# Shaping a minibinder for a hemerythrin-like domain-containing protein

The target is a hemerythrin-like domain-containing protein.

Target sequence: MKIFEALRQDHEKQRLLLKILAETSGDTAARREYYQELKDQLESHAVAEERHFYSPLLKKDEAVDLTRHGIAEHHEIDELIEKLDETKMDSPGWLRHLKSLQEKVEHHLADEEQEFFQVAGRLLNDSQKSKLADAYQEEMAKELAPH

Starting binder: MPPRTLREVAEELLDALGDSTSPSFRENPRWLVRAGERFLELEAAELAREGGEDAEEELEALRERVEELVIEAFQRMRRWAREAARQ

Computed backbone of the complex, before any changes:
Amino acid sequence: MKIFEALRQDHEKQRLLLKILAETSGDTAARREYYQELKDQLESHAVAEERHFYSPLLKKDEAVDLTRHGIAEHHEIDELIEKLDETKMDSPGWLRHLKSLQEKVEHHLADEEQEFFQVAGRLLNDSQKSKLADAYQEEMAKELAPH
Amino acid sequence: MPPRTLREVAEELLDALGDSTSPSFRENPRWLVRAGERFLELEAAELAREGGEDAEEELEALRERVEELVIEAFQRMRRWAREAARQ
């Protein structure tokens, strides 16, 4: 498997979890379980992506600005998660903040998949794409492993 | 009329994906379906606990919506797989 395939797999999980959560109402088992899963997926993905996809690309002039923008967007996503954590799940504010998070994540993923992947695809050969995928997926497995 | 199951959605998604993608990429539709099924299981339990008179209709509407979301996710994955194959 190559790095863009691995990243897109996790991007689709994030999209589904956000859309499912937008269908929830009140402080229910479904909302609690899927919000925890969303947080685990977003945090693990951001760490693994920064370590094993963004970091190598910071050495390439053509990708530097895109990479720095992506890291800044990960921070904005973290701030939105903090806002959700501070909000009661059964309040109308929770769903408003979730929809703000959904909009930010989905915009970030779309821009990344359309622009960043095209630039990175020109900068990486097939061996590099395979090695980055292995490192990324190993990190994701460690971050998501149950205890 | 029995509702369409997410298992039936999974089989349709896998048929549409074909043999041209990696085994790991083909596993992703299964994950999406399992996640949808777990969500519906939790919602069914909540609706049963509340005892609302429209619980069955509400669950059916939710099942249809989740199916749409899973299919939308797959369509993005399938489009990408086709674009990657067109070197």

Every structure and effect here is computed rather than measured, and rests on how a structure prediction model rates the interface.

## Hydrophobic contacts on helices 2 and 3

Problem: The starting binder is the first baseline, and its W80, on helix 3, rests against target F4, E5 and R8. What follows from changing W to L at position 80?

Solution: Predicted binding is far weaker, and the model cannot place the binder reliably. Leucine may fall short because it offers this largely charged patch neither a broad ring nor a polar group. W80 stays.

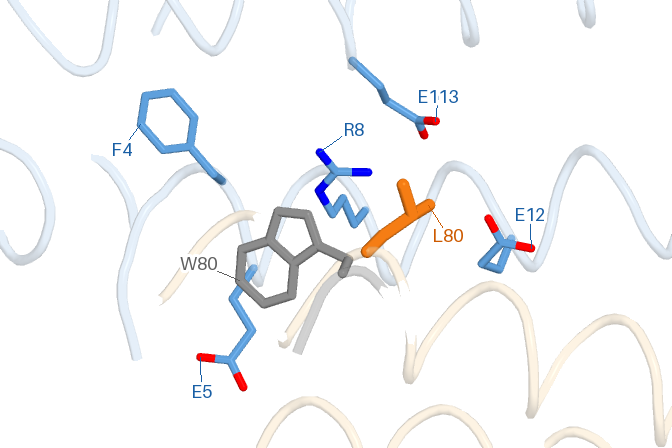
W to L at position 80, overlaid on the baseline pose, with the old side chain gray, the new one orange and target F4, E5, R8, E12 and E113 blue. Here and below, any dashes link polar atoms that lie close in one sampled model; the description keeps to bonds found in a majority of the models.

Problem: On helix 2, binder W31 lies against target K13 and L17. How does W to E at position 31 fare?

Solution: The modelled interface deteriorates sharply, leaving no dependable pose, and the change is dropped. Glutamate could in principle pair with lysine, but this site probably needs a large nonpolar surface over the leucine and the lysine's carbon chain.

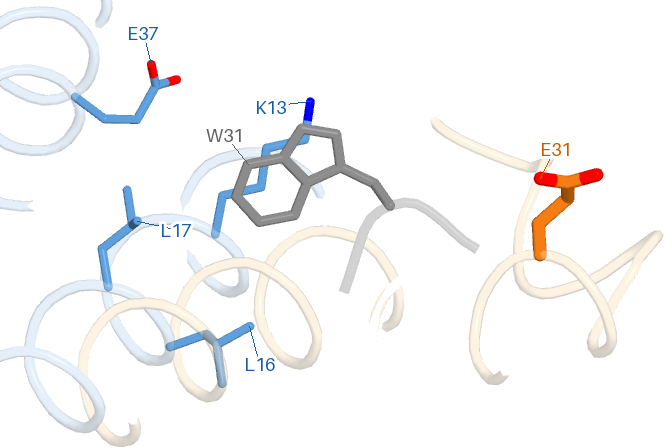
W to E at position 31, overlaid on the baseline pose near target K13, L16 and L17.

Problem: Binder L69, on helix 3, touches target K19. What does L to I at position 69 do?

Solution: Predicted binding is stronger, and I69 joins the baseline. It touches target L16 as well as K19, so branching nearer the backbone may fit better here. Elsewhere, binder N28 gains a hydrogen bond to the backbone of target Q9 and binder L62 meets target E23, while binder V70 and E72 lose their contacts.

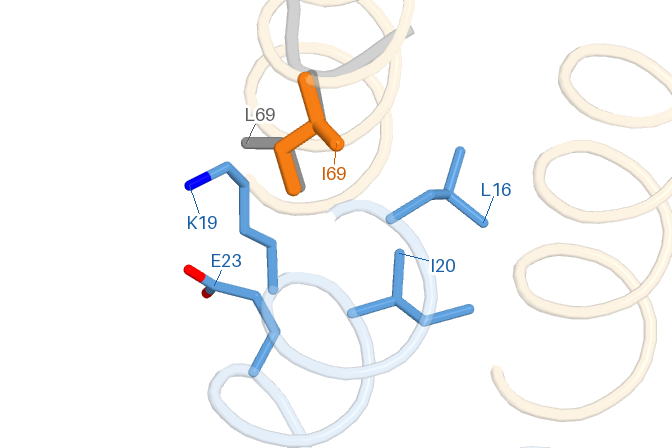
L to I at position 69, beside target L16, K19, I20 and E23.

## Along helix 2

Problem: Binder F25 sits against target E5 and Q9, and binder N28 touches that glutamine and hydrogen-bonds to its backbone. What happens with F to Y at position 25 plus N to L at position 28?

Solution: The modelled interface improves, and both changes are carried forward. Y25 keeps the old contacts and adds a backbone hydrogen bond with target Q9, while L28 spreads across target Q9, E12 and K13. Broader packing and the added bond may both help, but this step cannot separate them.

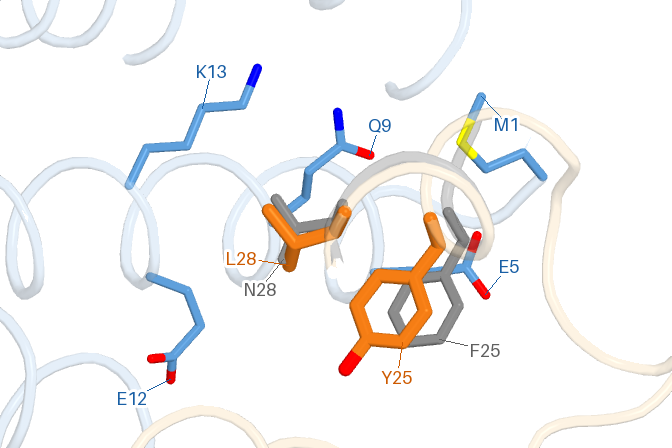
F to Y at position 25 and N to L at position 28, with target E5, Q9, E12 and K13.

Problem: Binder T21, in the loop before helix 2, grazes target E5. Well along the helix, E43 hydrogen-bonds to target T28 and touches A30. What comes of T to W at position 21 with E to F at position 43?

Solution: Predicted binding is greatly reduced, so neither is kept. No reliable pose emerges. Either bulky ring might crowd the interface, but the cause cannot be assigned.

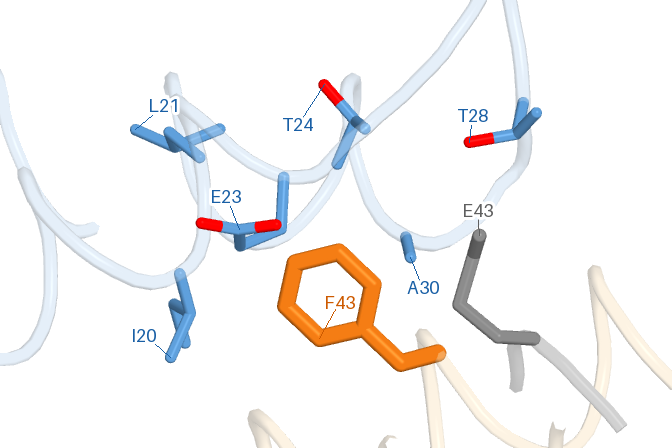
E to F at position 43, overlaid on the baseline pose near target T24, T28 and A30.

Problem: Binder F39 nestles among target I20, T24, A30 and Y34, with a backbone hydrogen bond to that tyrosine. What is the effect of F to K at position 39?

Solution: The variant is a far poorer predicted binder, with an uncertain placement, and F39 remains. Burying a charge in this mostly nonpolar pocket is probably costly, as is losing the ring that fills it.

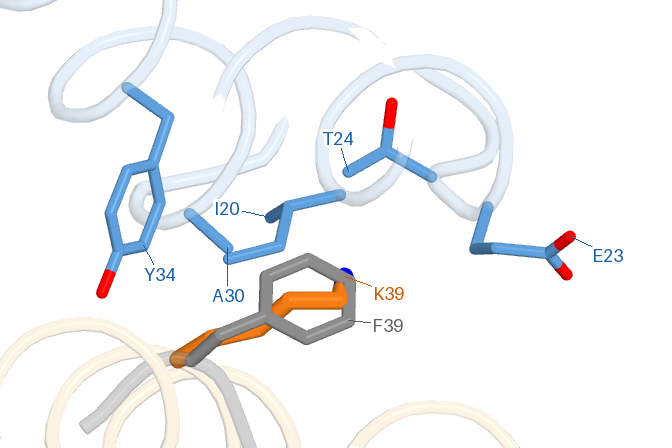
F to K at position 39, among target I20, E23, T24, A30 and Y34.

## The C-terminal end of helix 3

Problem: In the current baseline, binder W80 contacts target E5 and R8. How does W to Q at position 80 turn out?

Solution: Predicted binding is essentially unchanged, and the baseline keeps W80. Q80 still touches target R8 and hydrogen-bonds to target E113, while binder E83 and Q87 also engage the arginine. Polar bonds seem to make up for the lost ring, an option leucine lacks.

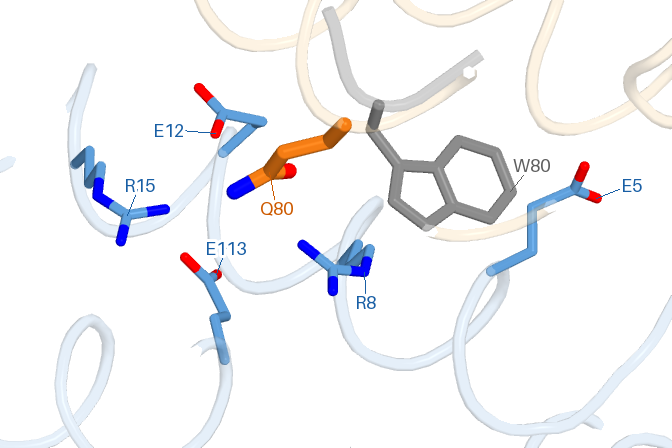
W to Q at position 80, with target E5, R8 and E113.

Problem: A turn further on, binder A84 has no consistent target contact. What does A to R at position 84 bring?

Solution: The modelled interface rates about the same, so A84 stays. R84 forms a salt bridge with target E5, but an exposed ion pair may barely repay the cost of shedding water and fixing a flexible side chain.

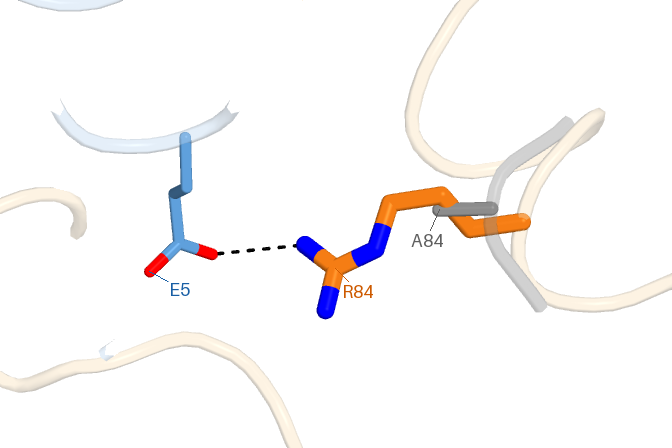
A to R at position 84, beside target E5.

## The C-terminal end of helix 2

Problem: Binder E50 also lacks a steady partner on the target. What happens when its charge is reversed by E to R at position 50?

Solution: Predicted binding holds about level, and the baseline stands. R50 finds no lasting contact either, which probably explains the indifference.

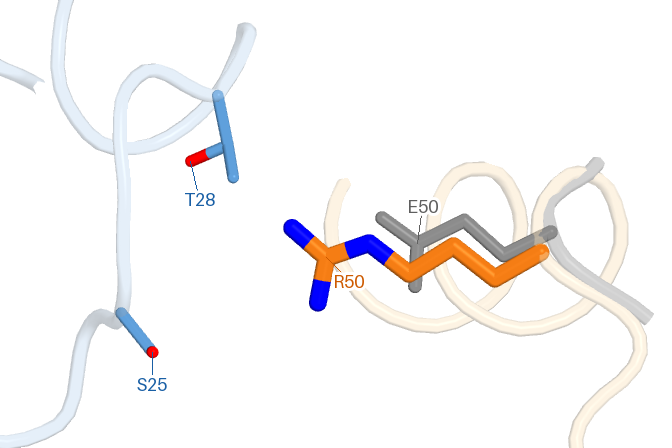
E to R at position 50, with target S25 and T28.

Problem: Binder E43 contacts target T28 and A30, while binder A45 has no regular partner. What follows from E to A at position 43 together with A to E at position 45?

Solution: The modelled interface deteriorates severely, and both changes are discarded. With no trustworthy pose, losing the contacts of E43 is a plausible cause, though the new charge at position 45 could also matter.

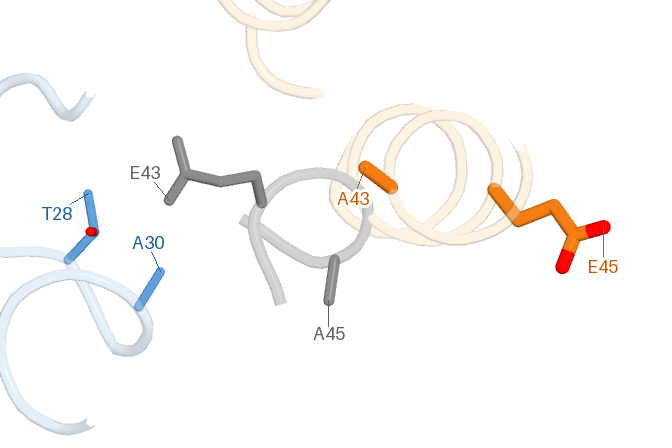
E to A at position 43 and A to E at position 45, overlaid on the baseline pose near target T28 and A30.

Problem: What about E to Q at position 43 alone, which neutralizes the side chain touching target T28 and A30?

Solution: Predicted binding is about unchanged, and E43 is retained. Q43 still rests on target A30 but loses the hydrogen bond to T28. Neither that bond nor the charge appears essential.

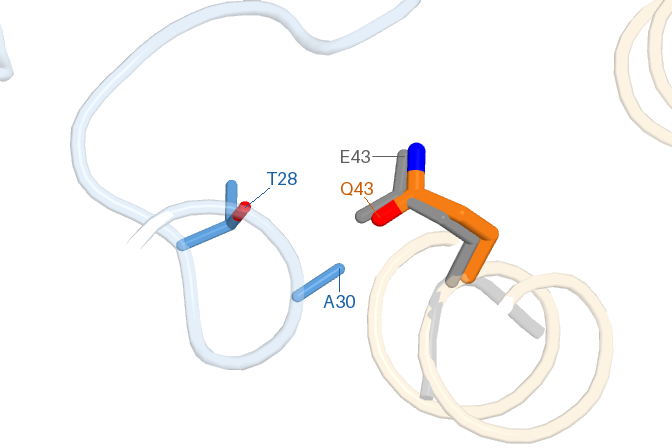
E to Q at position 43, beside target T28 and A30.

## Contacts from target E5 to A30

Problem: Binder L28 spans target Q9, E12 and K13. How does L to M at position 28 compare?

Solution: The variant is a comparable predicted binder, and L28 stays. M28 keeps target Q9 and K13 but not E12, suggesting that another nonpolar side chain of similar size can serve.

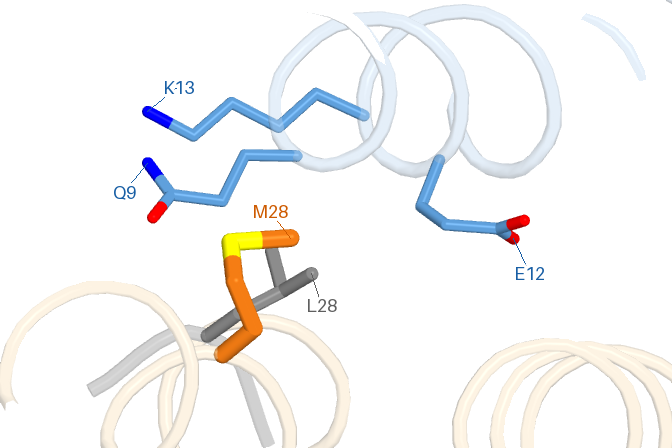
L to M at position 28, with target Q9, E12 and K13.

Problem: Binder Y25 covers target E5 and Q9 and makes a backbone hydrogen bond with the latter. What does Y to E at position 25 do?

Solution: Predicted binding is weaker, so Y25 remains. E25 loses those contacts and puts a negative charge near target E5, while binder S22 and S24 lose their hydrogen bonds to the target. Repulsion and the missing ring probably loosen this whole corner.

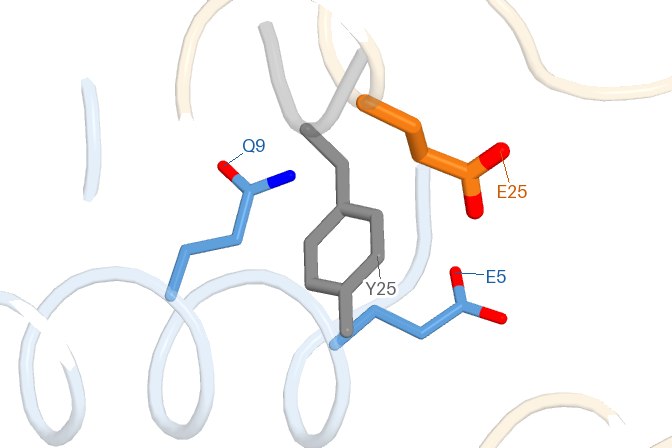
Y to E at position 25, beside target E5 and Q9.

Problem: On helix 2, binder L32 leans on target L16, and binder E43 meets target T28 and A30. What results from L to T at position 32 with E to D at position 43?

Solution: Predicted binding is much weaker, and the pair is set aside. The model finds no convincing pose. Both side chains become shorter and might lose their reach, but this step isolates neither.

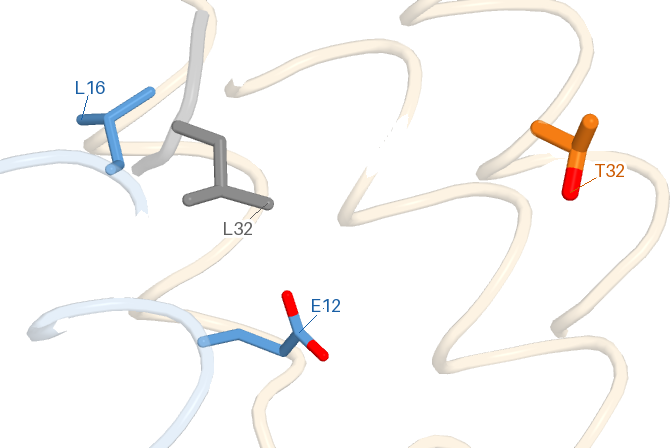
L to T at position 32, overlaid on the baseline pose near target E12 and L16.

Problem: On helix 3, binder R76 forms a salt bridge with target E12 but also lies against the like-charged target R15. How does R to N at position 76 fare?

Solution: The modelled interface holds roughly steady, and R76 stays. N76 touches and hydrogen-bonds to target E12, and binder E72 regains a salt bridge with target K19. Those bonds and less repulsion may offset the lost ion pair.

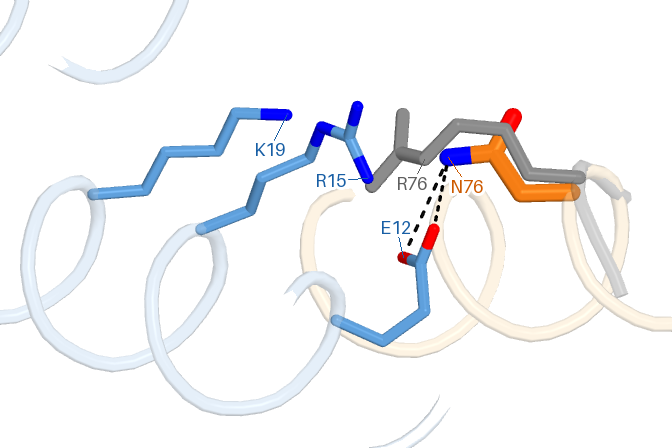
R to N at position 76, with target E12, R15 and K19.

Problem: Binder E43 reaches target T28 and A30. What happens with E to D at position 43 by itself, keeping the charge on a side chain one carbon shorter?

Solution: The variant is a much poorer predicted binder, with no reliable pose, and is dropped. Since glutamine is tolerated, length seems to matter more than charge, perhaps for reaching target A30. Aspartate is also less favorable in helices. This change alone could account for the earlier paired loss, leaving the effect of binder T32 unknown.

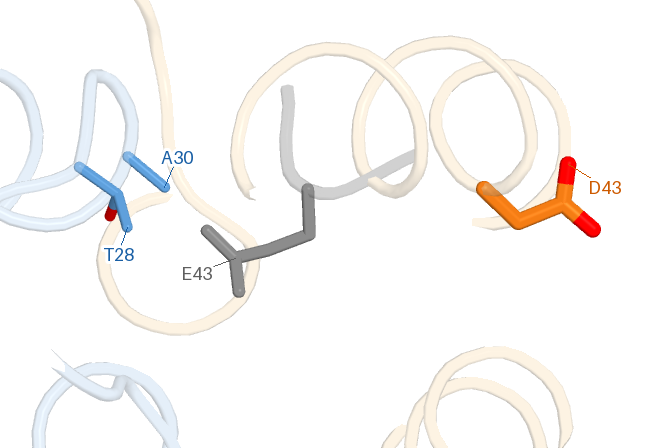
E to D at position 43, overlaid on the baseline pose near target T28 and A30.

## Around the target's N-terminal helix

Problem: Binder M77, on helix 3, only brushes target E12. What is the effect of M to N at position 77?

Solution: Predicted binding is reduced, and M77 is kept. N77 has no steady target contact, and binder S22 and Y25 lose backbone hydrogen bonds to the target. Direct contacts do not explain this; methionine may help hold the binder's helices in position.

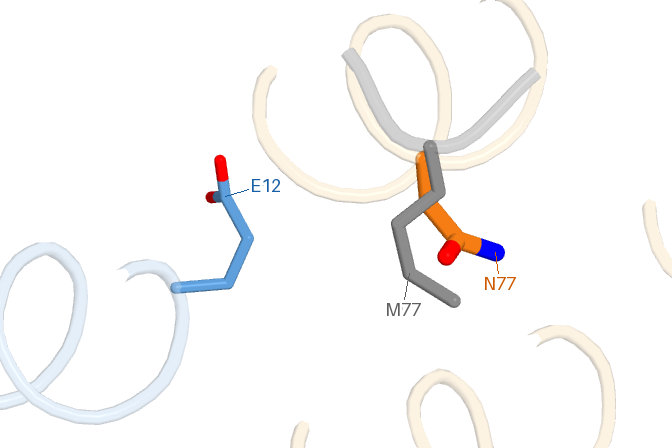
M to N at position 77, near target E12.

Problem: In the loop before helix 2, binder S22 touches target M1 and makes side-chain and backbone hydrogen bonds with target E5. What does S to A at position 22 do?

Solution: The modelled interface deteriorates, so S22 stays. A22 makes no lasting contact, and binder Y25 loses its backbone bond with target Q9. The serine hydroxyl probably pins the loop against the target.

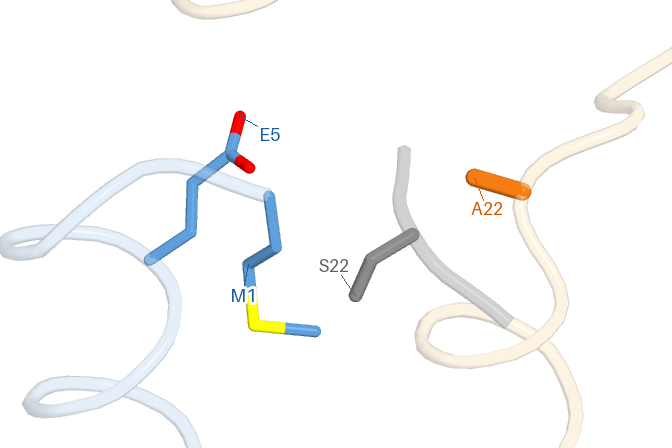
S to A at position 22, with target M1 and E5.

## The whole interface

The best design carries L to I at position 69, F to Y at position 25 and N to L at position 28. It is a far better predicted binder than the start.

Final binder: MPPRTLREVAEELLDALGDSTSPSYRELPRWLVRAGERFLELEAAELAREGGEDAEEELEALRERVEEIVIEAFQRMRRWAREAARQ

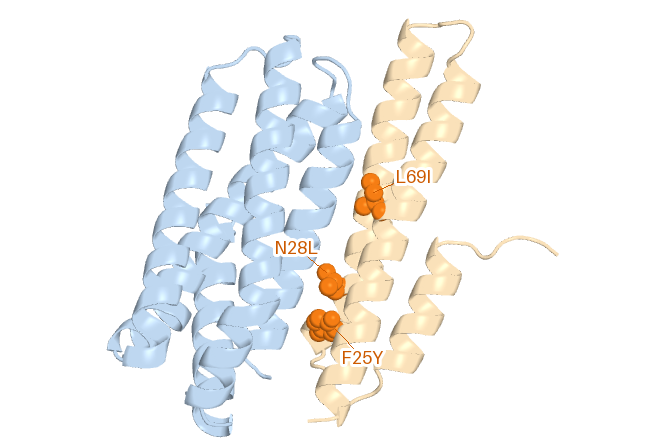
The final complex, with the target pale blue, the binder pale orange and the side chains that differ from the start as orange spheres.

The predictions favor a binder that lays large nonpolar side chains along helix 2: W31 against target K13, L16 and L17, and F39 in the pocket of target I20, T24, A30 and Y34. On helix 3, they prefer isoleucine to leucine at position 69. Binder Y25 and L28 help as a pair, with methionine an acceptable alternative at 28.

Toward the edges, the binder is expected to do best with a hydrogen-bonding serine at position 22, the length of glutamate or glutamine at 43, and either tryptophan's ring or glutamine's polar group at 80. Methionine at 77 is worth keeping despite its slight contact. Positions 50, 76 and 84 tolerate the changes tried without benefiting, even when a salt bridge is added.

The predictions argue against putting charges in place of the binder's rings at 25, 31 and 39, shortening position 43 to aspartate, removing the hydroxyl at 22, or using asparagine at 77 or leucine at 80.